Client: The target is the polymerase nucleotidyl transferase domain-containing protein from unclassified Candidatus Bathyarchaeota. The sequences are these.

Target: MSERIEVTYEEERWDLLRALRGEAASLMRPLVSIHVDCIAYGSLARGDVKPTSDVDIFIPNPPVPELVEAALEREGVKASEREIVQATPGYAAKGYIYTKERQGYSFPLVSLLPAERDFYSFAGSIYLKQLEADLRVPGVDKRLMLIEPTKRGHVESPIAGREGEVARLLGVDLRIVRERVRTLERRRSVGRTGVYLKYSLEPTEGFGEALHRLSLHRPAVRKRLG
Starting binder, the first reference: MRAEHFELLAFSAGRRYSRRLGELLLAAKDRILEFFREEGISLLEFMSVVVEARAGFREIARRADSADEFFREFRRLFRRQLARYRARRR

Folding the sequences together gives this model.
Amino acid sequence: MSERIEVTYEEERWDLLRALRGEAASLMRPLVSIHVDCIAYGSLARGDVKPTSDVDIFIPNPPVPELVEAALEREGVKASEREIVQATPGYAAKGYIYTKERQGYSFPLVSLLPAERDFYSFAGSIYLKQLEADLRVPGVDKRLMLIEPTKRGHVESPIAGREGEVARLLGVDLRIVRERVRTLERRRSVGRTGVYLKYSLEPTEGFGEALHRLSLHRPAVRKRLG
Amino acid sequence: MRAEHFELLAFSAGRRYSRRLGELLLAAKDRILEFFREEGISLLEFMSVVVEARAGFREIARRADSADEFFREFRRLFRRQLARYRARRR
């Protein structure tokens, strides 16, 4: 029997959600205005935010990093820091543009594998129009709990032993669900590992220029370029 | 390539590399977009080439007396650099 827990949000949590989504919308509008698709994902999309939740806007098919940066500059969105991160040698290198401590943009610098794309559907994701319509979507959090929005908050339940049902509900491949479960369970028993690559861009440095230079001496970066 | 995207990148090039380069890219916009359309040049190729050869594009912009002269020199340099870029990608 799956264990379902109903969670009722207090007004402070609804206030937090509205505030964080207001910030998310501000970050998304510059991109939407030039026809660049972007999503809010995770707790922003599901609604189960905490004070420590990030406002991270993901651009799944970025045109070029320079266009993203130009759109932000036009709308007065200031970048405080830019980074390239590759979490593991096998994972896609991503660009990050931070606007505040817990806020910014992320985008792949190489083509994503199907599993890497499915992560956003697994965690829950929404577009600007859905966010502005106060839509919340189901998704799985880092505790491996399925979060299903309700009028008063959400219902949460473990996904263990229900991977097939969860995959169908979220529209993702069953193998991706099983892989995420294995990864998160291994992390609990072994602990966190550091990132393979984290590189802060110089103010005048471009993402493409930096990625190319990093690939010259890092086989794992180079392997994912092609 | 959307004209809007080209215009944004031209403004960005003006702020990052040379104000005159940005101005001349915009002044020659229609010719450059037609050239890109005829040659099947993607947005990624445009930015990659301009970034890699930015010193050359700045110099062409500095020397040009008109949008017409700029476009002719831009096309010549761009074709050369594009061929190098594509050769590395094969």
């Amino acid at each position: 029997m799956s264990e379902r827990i109903e969670v009722t949000y207090e007004e402070e949590r609804w206030d937090l959600l509205r505030a964080l989504r207001g910030e998310a919308a501000s970050l998304m509008r510059p991109l939407v205005s030039i026809h660049v698709d972007c999503i809010a994902y995770g707790s922003l999309a599901r609604g189960d935010v905490k004070p420590t939740s990030d406002v991270d806007i993901f651009i799944p098919n970025p045109p070029v990093p320079e266009l993203v940066e130009a759109a932000l500059e036009r709308e007065g969105v200031k970048a405080s820091e830019r980074e390239i991160v590759q979490a593991t040698p096998g994972y896609a290198a991503k660009g990050y543009i931070y606007t505040k401590e817990r806020q910014g943009y992320s985008f792949p610098l190489v083509s994503l594998l199907p599993a890497e794309r499915d992560f956003y559907s697994f965690a829950g994701s929404i577009y600007l129009k859905q966010l502005e319509a106060d839509l919340r979507v189901p998704g799985v959090d880092k505790r491996l709990m399925l979060i299903e929005p309700t009028k008063r908050g959400h219902v949460e339940s473990p996904i263990a032993g229900r991977e097939g049902e969860v995959a169908r509900l979220l529209g993702v491949d069953l193998r991706i669900v099983r892989e995420r479960v294995r990864t998160l369970e291994r992390r609990r028993s072994v602990g966190r590992t550091g990132v393979y690559l984290k590189y802060s861009l110089e103010p005048t440095e471009g993402f493409g220029e930096a990625l190319h230079r990093l690939s010259l001496h890092r086989p794992a970066v180079r392997k994912r370029l092609g | 390539m959307r004209a809007e995207h080209f215009e944004l990148l031209a403004f960005s090039a003006g702020r990052r590399y040379s104000r005159r380069l940005g101005e001349l890219l915009l002044a020659a916009k229609d010719r450059i977009l037609e050239f890109f359309r005829e040659e099947g040049i993607s947005l990624l190729e445009f930015m990659s080439v301009v970034v890699e050869a930015r010193a050359g594009f700045r110099e062409i912009a500095r020397r040009a007396d008109s949008a017409d002269e700029f476009f002719r020199e831009f096309r010549r340099l761009f074709r050369r650099q594009l061929a190098r870029y594509r050769a590395r990608r094969r």

Consultant: No laboratory affinity measurements support what follows; the structures and the binding outcomes alike are computed predictions.

Client: Evaluate how R15Q, in the binder's first helix, affects binding compared with the reference.

Consultant: It probably underperforms the reference, which stays as it is. In the reference, binder Arg15 lies against target Glu73 and forms a salt bridge with it. With Gln15 the model no longer places the complex confidently, so no new contacts can be read. A likely reason is charge: glutamine is polar but neutral, and cannot pair with the acid as arginine does.

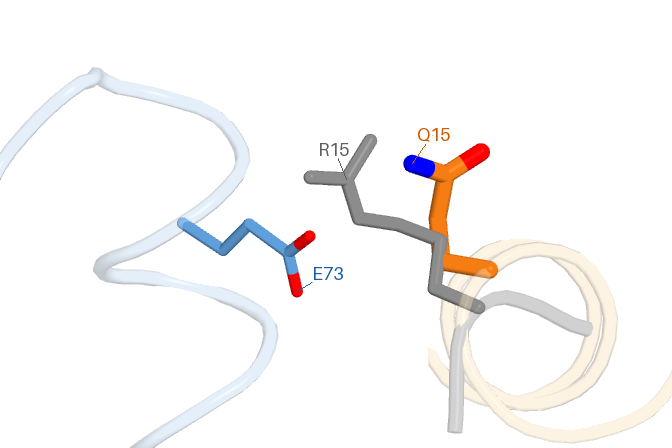
Close-up of R15Q, with the old side chain in gray, the new one in orange and the target's Glu73 in blue. Each close-up shows one of several predicted models, with close polar atoms joined by dashes; the discussion ignores those that don't recur across predictions.

Client: Tighter or looser binding after L9K, also in helix 1?

Consultant: Much looser, by prediction, so the reference is unchanged. Binder Leu9 rests on target Glu66 and Leu67, on a helix of the target. The pose with Lys9 is too uncertain to give contacts. Lysine could in principle approach Glu66, but it probably costs too much to put a charged chain where a greasy one covers Leu67.

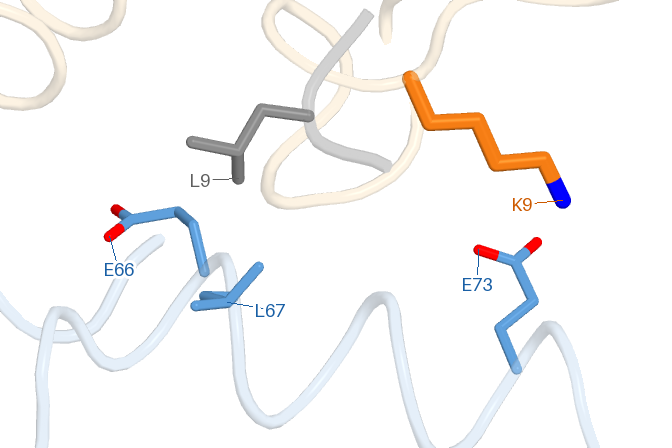
Close-up of L9K, laid onto the earlier design's pose, with target residues Glu66, Leu67 and Glu73.

Client: Classify the variant carrying L8F, L44N and R54M together: affinity-enhancing, affinity-reducing or neutral?

Consultant: Affinity-reducing, and strongly so, in the predictions. The reference is kept. Binder Leu8, in helix 1, nestles among target Ile34, Leu67, Ala70, Ala71 and the chain of Arg74. Leu44, in helix 3, touches Val64, while Arg54 has no lasting contact. The variant's interface can't be read with confidence. Phenylalanine may be too bulky for leucine's place, but three mutations arrive together and none can be singled out.

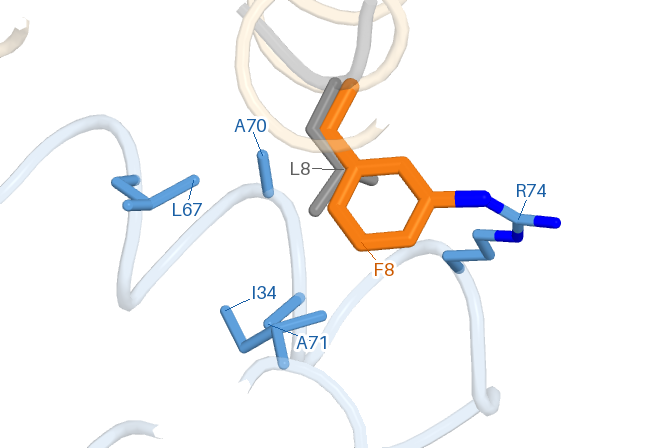
Close-up of L8F, with target residues Ile34, Leu67, Ala70, Ala71 and Arg74.

Client: Describe how the design with L8A and R16S binds compared with the reference.

Consultant: It is predicted to bind far more weakly, and the reference stands. Leu8 has the nonpolar surroundings just described. Arg16, two turns further along helix 1, forms a salt bridge with target Glu69, although target Arg82, a like charge, is close by. Neither Ala8 nor Ser16 has a dependable modelled position. Both replacements are smaller, and Ser16 also gives up the positive charge; the loss may come from either or both.

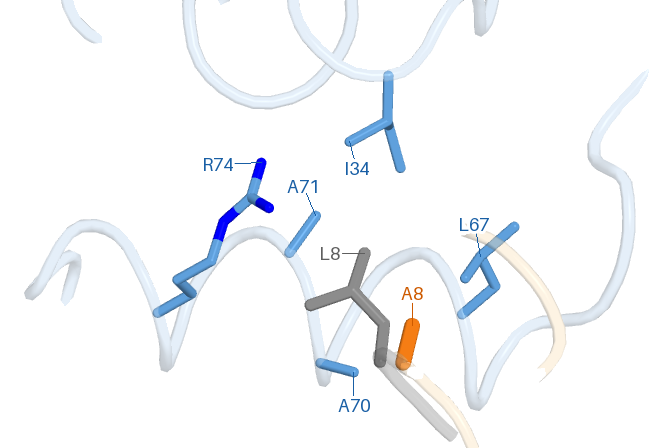
Close-up of L8A, laid onto the earlier design's pose, with target residues Ile34, Leu67, Ala70, Ala71 and Arg74.

Client: When L8F is paired with L9A, is binding improved over the reference?

Consultant: No, predicted binding declines sharply, and the reference remains. The two neighbouring leucines together cover Ile34, Glu66, Leu67, Ala70, Ala71 and Arg74 on the target. Once both change, the model is unsure how the binder sits. One side chain grows and the other shrinks, so the greasy surface is probably filled less well, though the shares of the two mutations can't be separated.

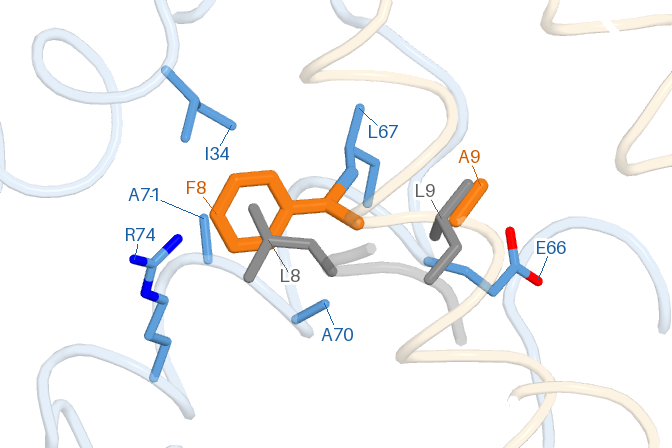
Close-up of L8F and L9A, with target residues Ile34, Glu66, Leu67, Ala70, Ala71 and Arg74.

Client: Does combining L44Q in helix 3 with D65R in a loop hurt the binder's binding?

Consultant: No, it is predicted to help. Both mutations are carried forward in the new reference. Leu44 lies against target Val64, and Gln44 keeps that contact. Position 65 has no steady contact with the target before or after. The contacts therefore don't explain the gain, nor show which mutation brings it. They do show that a polar glutamine can sit beside Val64.

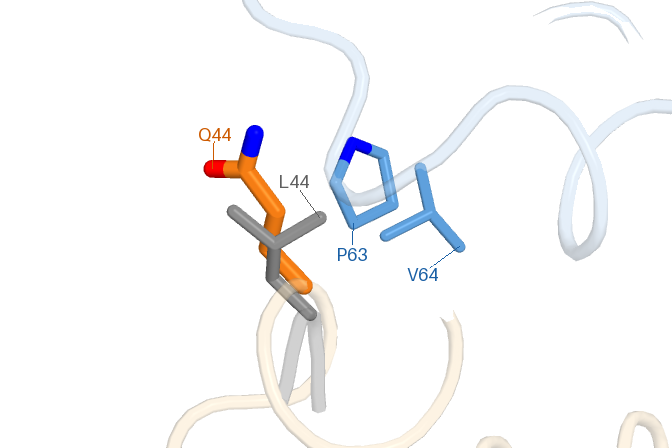
Close-up of L44Q, with target residues Pro63 and Val64.

Client: Evaluate L43K, next door in helix 3, against this new reference.

Consultant: It probably underperforms the reference, which is retained. Leu43 only grazes target Pro63, Val64 and Leu67. Lys43 actually lies more fully against the same three residues, so counting neighbours would mislead here. The likely problem is character: these residues are nonpolar and offer lysine's charge no partner.

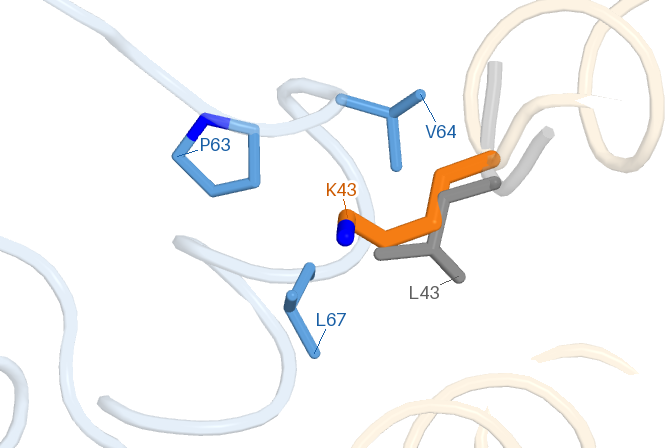
Close-up of L43K, with target residues Pro63, Val64 and Leu67.

Client: Tighter or looser after S12Y, A61G and R84K?

Consultant: Much tighter, by prediction, so all three mutations join the reference. Ser12, in helix 1, makes only slight contact with target Ala70. Tyr12 reaches across both Glu66 and Ala70. Elsewhere, binder Arg16 adds a salt bridge with Glu73, while Leu8 gives up its contact with Ala71. Positions 61 and 84 stay clear of the target. Tyrosine's larger, aromatic side chain is a plausible source of the gain, but the three mutations aren't tested apart.

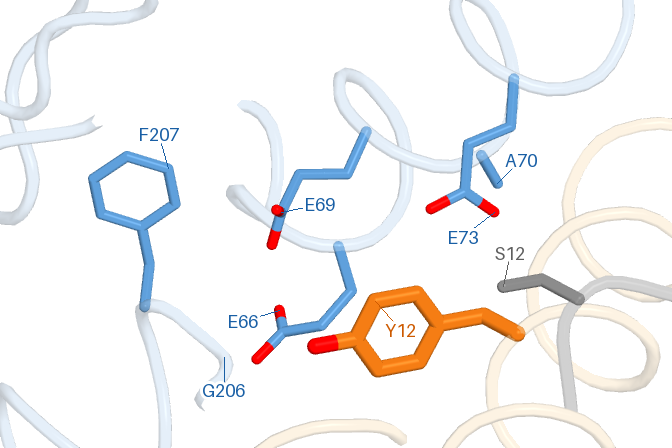
Close-up of S12Y, with target residues Glu66, Glu69, Ala70, Glu73, Gly206 and Phe207.

Client: Classify the variant with L9H, Y12H and Y17L, all in helix 1.

Consultant: Affinity-reducing by a large margin, in the predictions; the reference holds. There, Leu9 covers target Val64, Glu66 and Leu67, Tyr12 lies on Glu66 and Ala70, and Tyr17 lightly touches Glu209. None of the replacements has a trustworthy modelled contact. Histidine is more polar than leucine, which probably suits the patch around Leu67 poorly, but the damage can't be divided among the three.

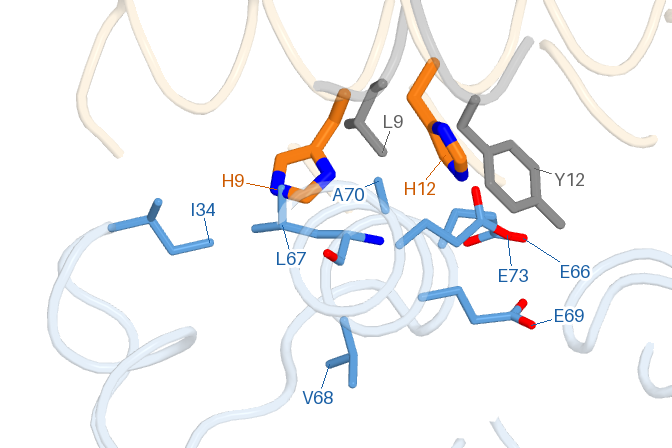
Close-up of L9H and Y12H, laid onto the earlier design's pose, with target residues Ile34, Glu66, Leu67, Val68, Glu69, Ala70 and Glu73.

Client: Describe how the design with L8F, F11M and R16M binds compared with the reference.

Consultant: It is predicted to bind much more weakly, so nothing is carried forward. Leu8 sits on target Ile34, Leu67, Ala70 and Arg74, and Phe11 just brushes Glu73. Arg16 has salt bridges with Glu69 and Glu73, despite nearby Arg82. The new pose is too uncertain to compare contact by contact. Methionine carries no charge to pair with those acids, a probable part of the loss, but L8F and F11M could contribute too.

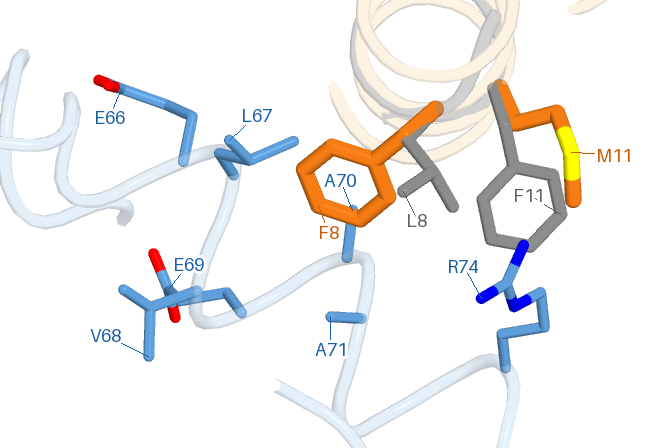
Close-up of L8F and F11M, laid onto the earlier design's pose, with target residues Glu66, Leu67, Val68, Glu69, Ala70, Ala71 and Arg74.

Client: Has binding improved over the reference with L43G, M47F and R89F?

Consultant: No, predicted binding is far weaker, and the reference stays. Leu43 rests on target Val64, but Gly43 hardly meets it. Met47, also in helix 3, touches Val64 and Glu66, and Phe47 keeps only Glu66. In helix 4, Arg89 loses its faint contact with Leu225 and Gly226. Gln44 also leaves Val64. The common thread is reduced cover over Val64, a likely reason, though no single mutation can be blamed.

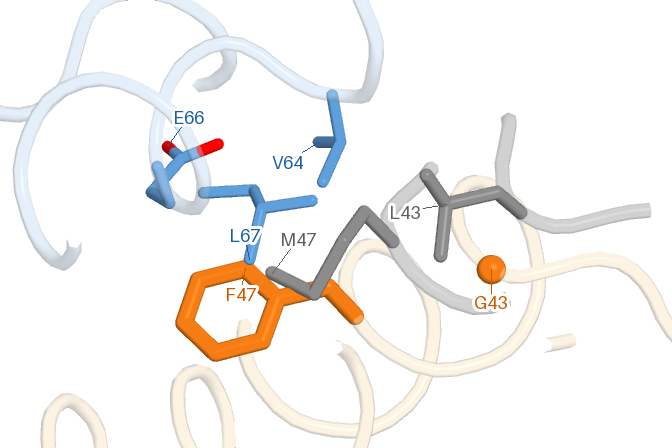
Close-up of M47F and L43G, with target residues Val64, Glu66 and Leu67.

Client: Does the set M1D, Y12R and R72E hurt the binder's binding?

Consultant: Yes, it is predicted to hurt badly, and the reference is kept. Tyr12 lies on target Glu66 and Ala70. Arg12 keeps both, adds Glu69, and forms salt bridges with Glu69 and Glu73, but it also comes near the like charge of Arg82. Asp1 grazes His35, while binder Arg2 loses its own contact there. Position 72 meets nothing steadily. The added salt bridges don't foretell this result, and the contacts don't settle which mutation causes it.

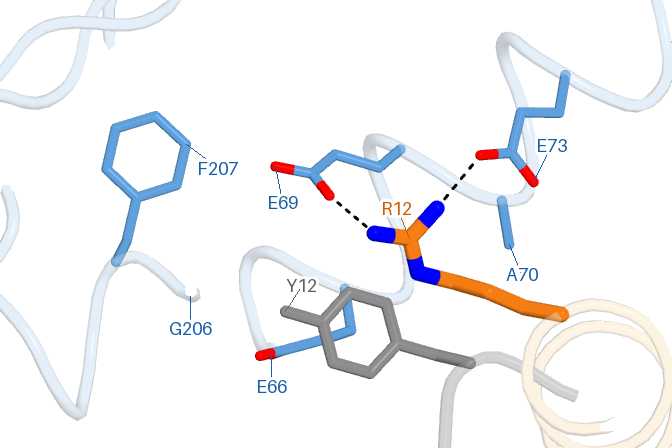
Close-up of Y12R, with target residues Glu66, Glu69, Ala70, Glu73, Gly206 and Phe207.

Client: Evaluate F11E, L43A and R89N as a set against the reference.

Consultant: It probably matches the reference, which stays in place. Glu11 loses Phe11's light touch on target Glu73, and Asn89 loses the faint contacts with Leu225 and Gly226. Ala43 only skims Pro63 and Val64, where Leu43 sat firmly on Val64. Meanwhile Tyr12 gains a hydrogen bond to Glu69, and Arg15 lies closer against Glu73. These gains may offset the losses. Alanine is small but still nonpolar, and seems tolerable at 43 in this company.

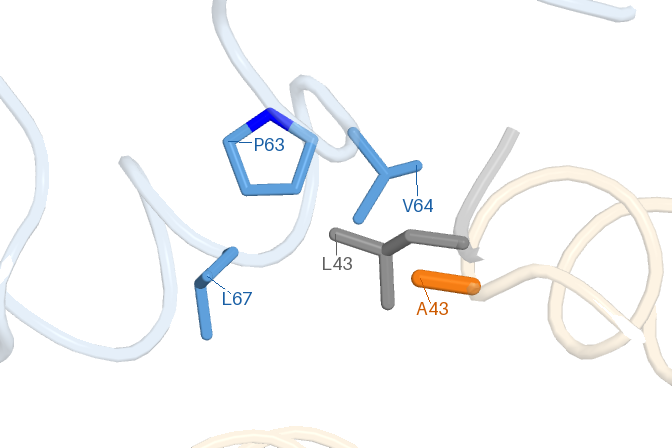
Close-up of L43A, with target residues Pro63, Val64 and Leu67.

Client: Tighter or looser binding after R15K?

Consultant: Neither, really, in the predictions, so the reference is unchanged. Arg15 has a salt bridge with target Glu73, whereas Lys15 has only a slight contact with it. Even so, lysine keeps the positive charge facing an acid, which probably explains why it holds level where the neutral glutamine of R15Q did not.

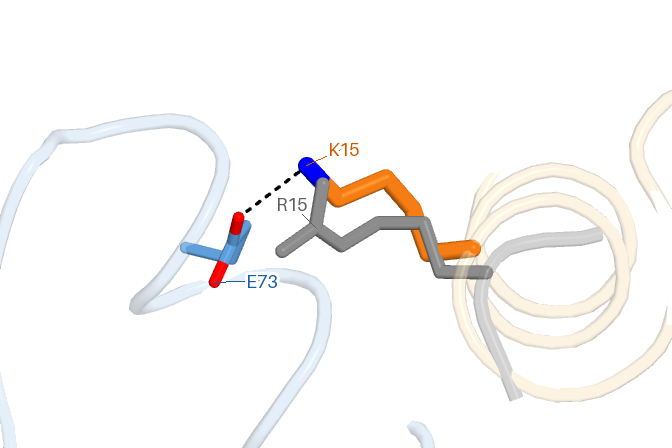
Close-up of R15K, with target residue Glu73.

Client: Classify A53N, in helix 3: affinity-enhancing, affinity-reducing or neutral?

Consultant: Neutral, by prediction, and it is not carried forward. Neither Ala53 nor Asn53 has a steady contact with the target. A change from small and nonpolar to polar probably matters little here because the position lies away from the interface.

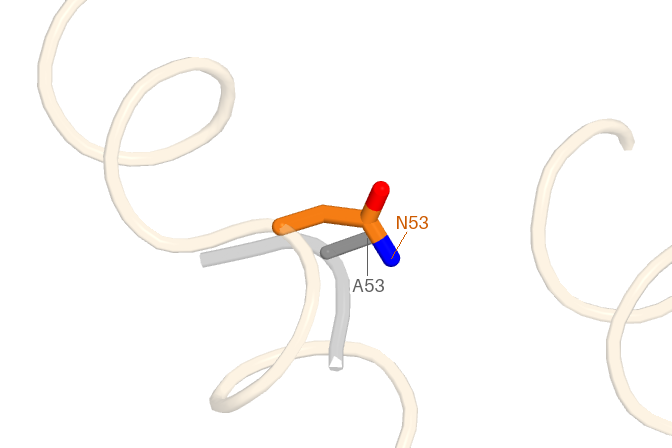
Close-up of A53N, with no target residue near enough to be drawn.

Client: Describe how the design with Y17D and E52Q binds compared with the reference.

Consultant: It is predicted to bind more weakly, so the reference remains. Tyr17, in helix 1, lightly touches target Glu209, and Glu52, in helix 3, lies against His212. Both contacts vanish, and Leu9 lets go of Val64. There are gains: Glu4 hydrogen-bonds to His35, Leu8 regains Ala71 and Tyr12 reaches Glu73. They evidently don't compensate. Asp17 brings a negative charge towards acidic Glu209, a possible reason, but E52Q may matter as well.

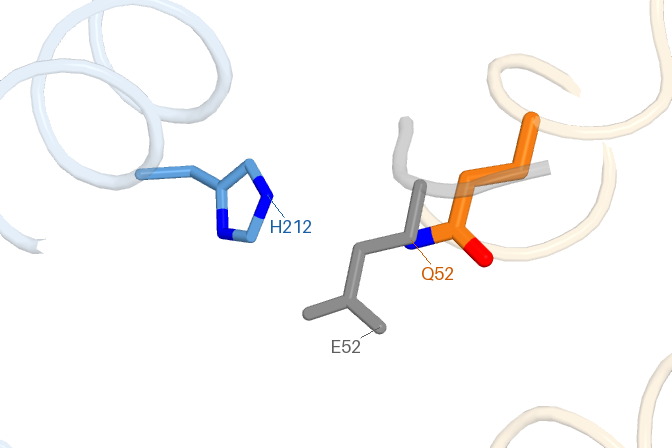
Close-up of E52Q, with target residue His212.

Client: Is binding improved over the reference by A13V, in helix 1?

Consultant: Yes, predicted binding improves, and A13V is carried forward. Neither Ala13 nor Val13 steadily touches the target. The one recorded change at the interface is next door, where Tyr12 gains a hydrogen bond to target Glu69. That same bond appeared with F11E, L43A and R89N without any overall gain, so the contacts don't fully explain this result.

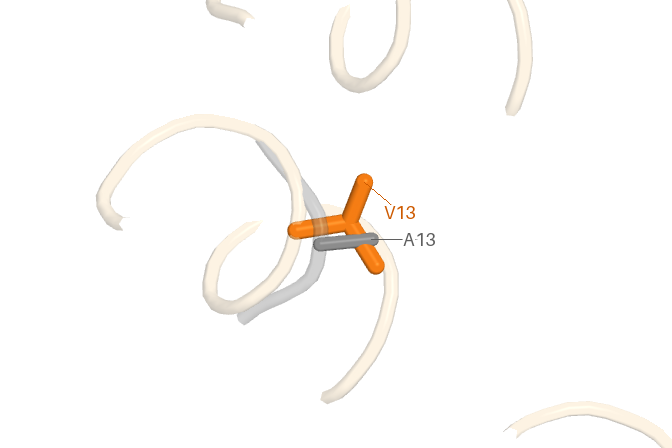
Close-up of A13V, with no target residue near enough to be drawn.

Client: Which design is best overall, and what does it carry?

Consultant: This last one, predicted to bind far better than the starting binder. It carries S12Y, A13V, L44Q, A61G, D65R and R84K.

Final binder: MRAEHFELLAFYVGRRYSRRLGELLLAAKDRILEFFREEGISLQEFMSVVVEARAGFREIGRRARSADEFFREFRRLFRRQLAKYRARRR

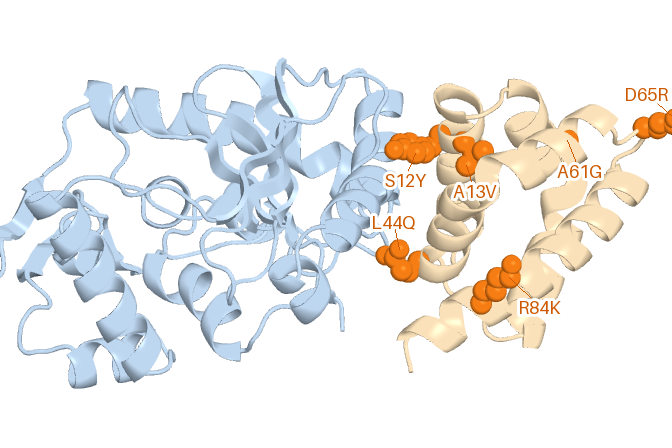
The whole final complex, with the target in pale blue, the binder in pale orange and the side chains that differ from the start as orange spheres.

Client: So what does this target want from a binder?

Consultant: The predictions favor a first helix that is greasy on one side and positively charged beside it. Leu8 and Leu9 cover target Ile34, Val64 and Leu67. Lysine alone at 9 is strongly disfavored, and every other change at 8 or 9 also does badly, though always in company. Position 15 needs a positive charge facing Glu73: lysine serves, glutamine does not. Arg16 pairs with Glu69 and Glu73, and both designs that remove its charge fall far behind, again with other mutations present.

At 12, a large aromatic tyrosine over Glu66 and Ala70 looks best. Histidine and arginine appear only in losing sets, so the case against them is suggestive. In helix 3, position 43 should stay uncharged beside Pro63 and Val64, preferably as leucine; alanine passes in one set, while glycine sits in a poor one. Glutamine is acceptable at 44. Tyr17 and Glu52 are worth keeping near Glu209 and His212, since losing both together costs predicted binding.

Above all, avoid judging a mutation by its number of contacts. L43K and Y12R both touch more of the target, yet their designs are predicted to bind less well, while A13V helps without touching it at all.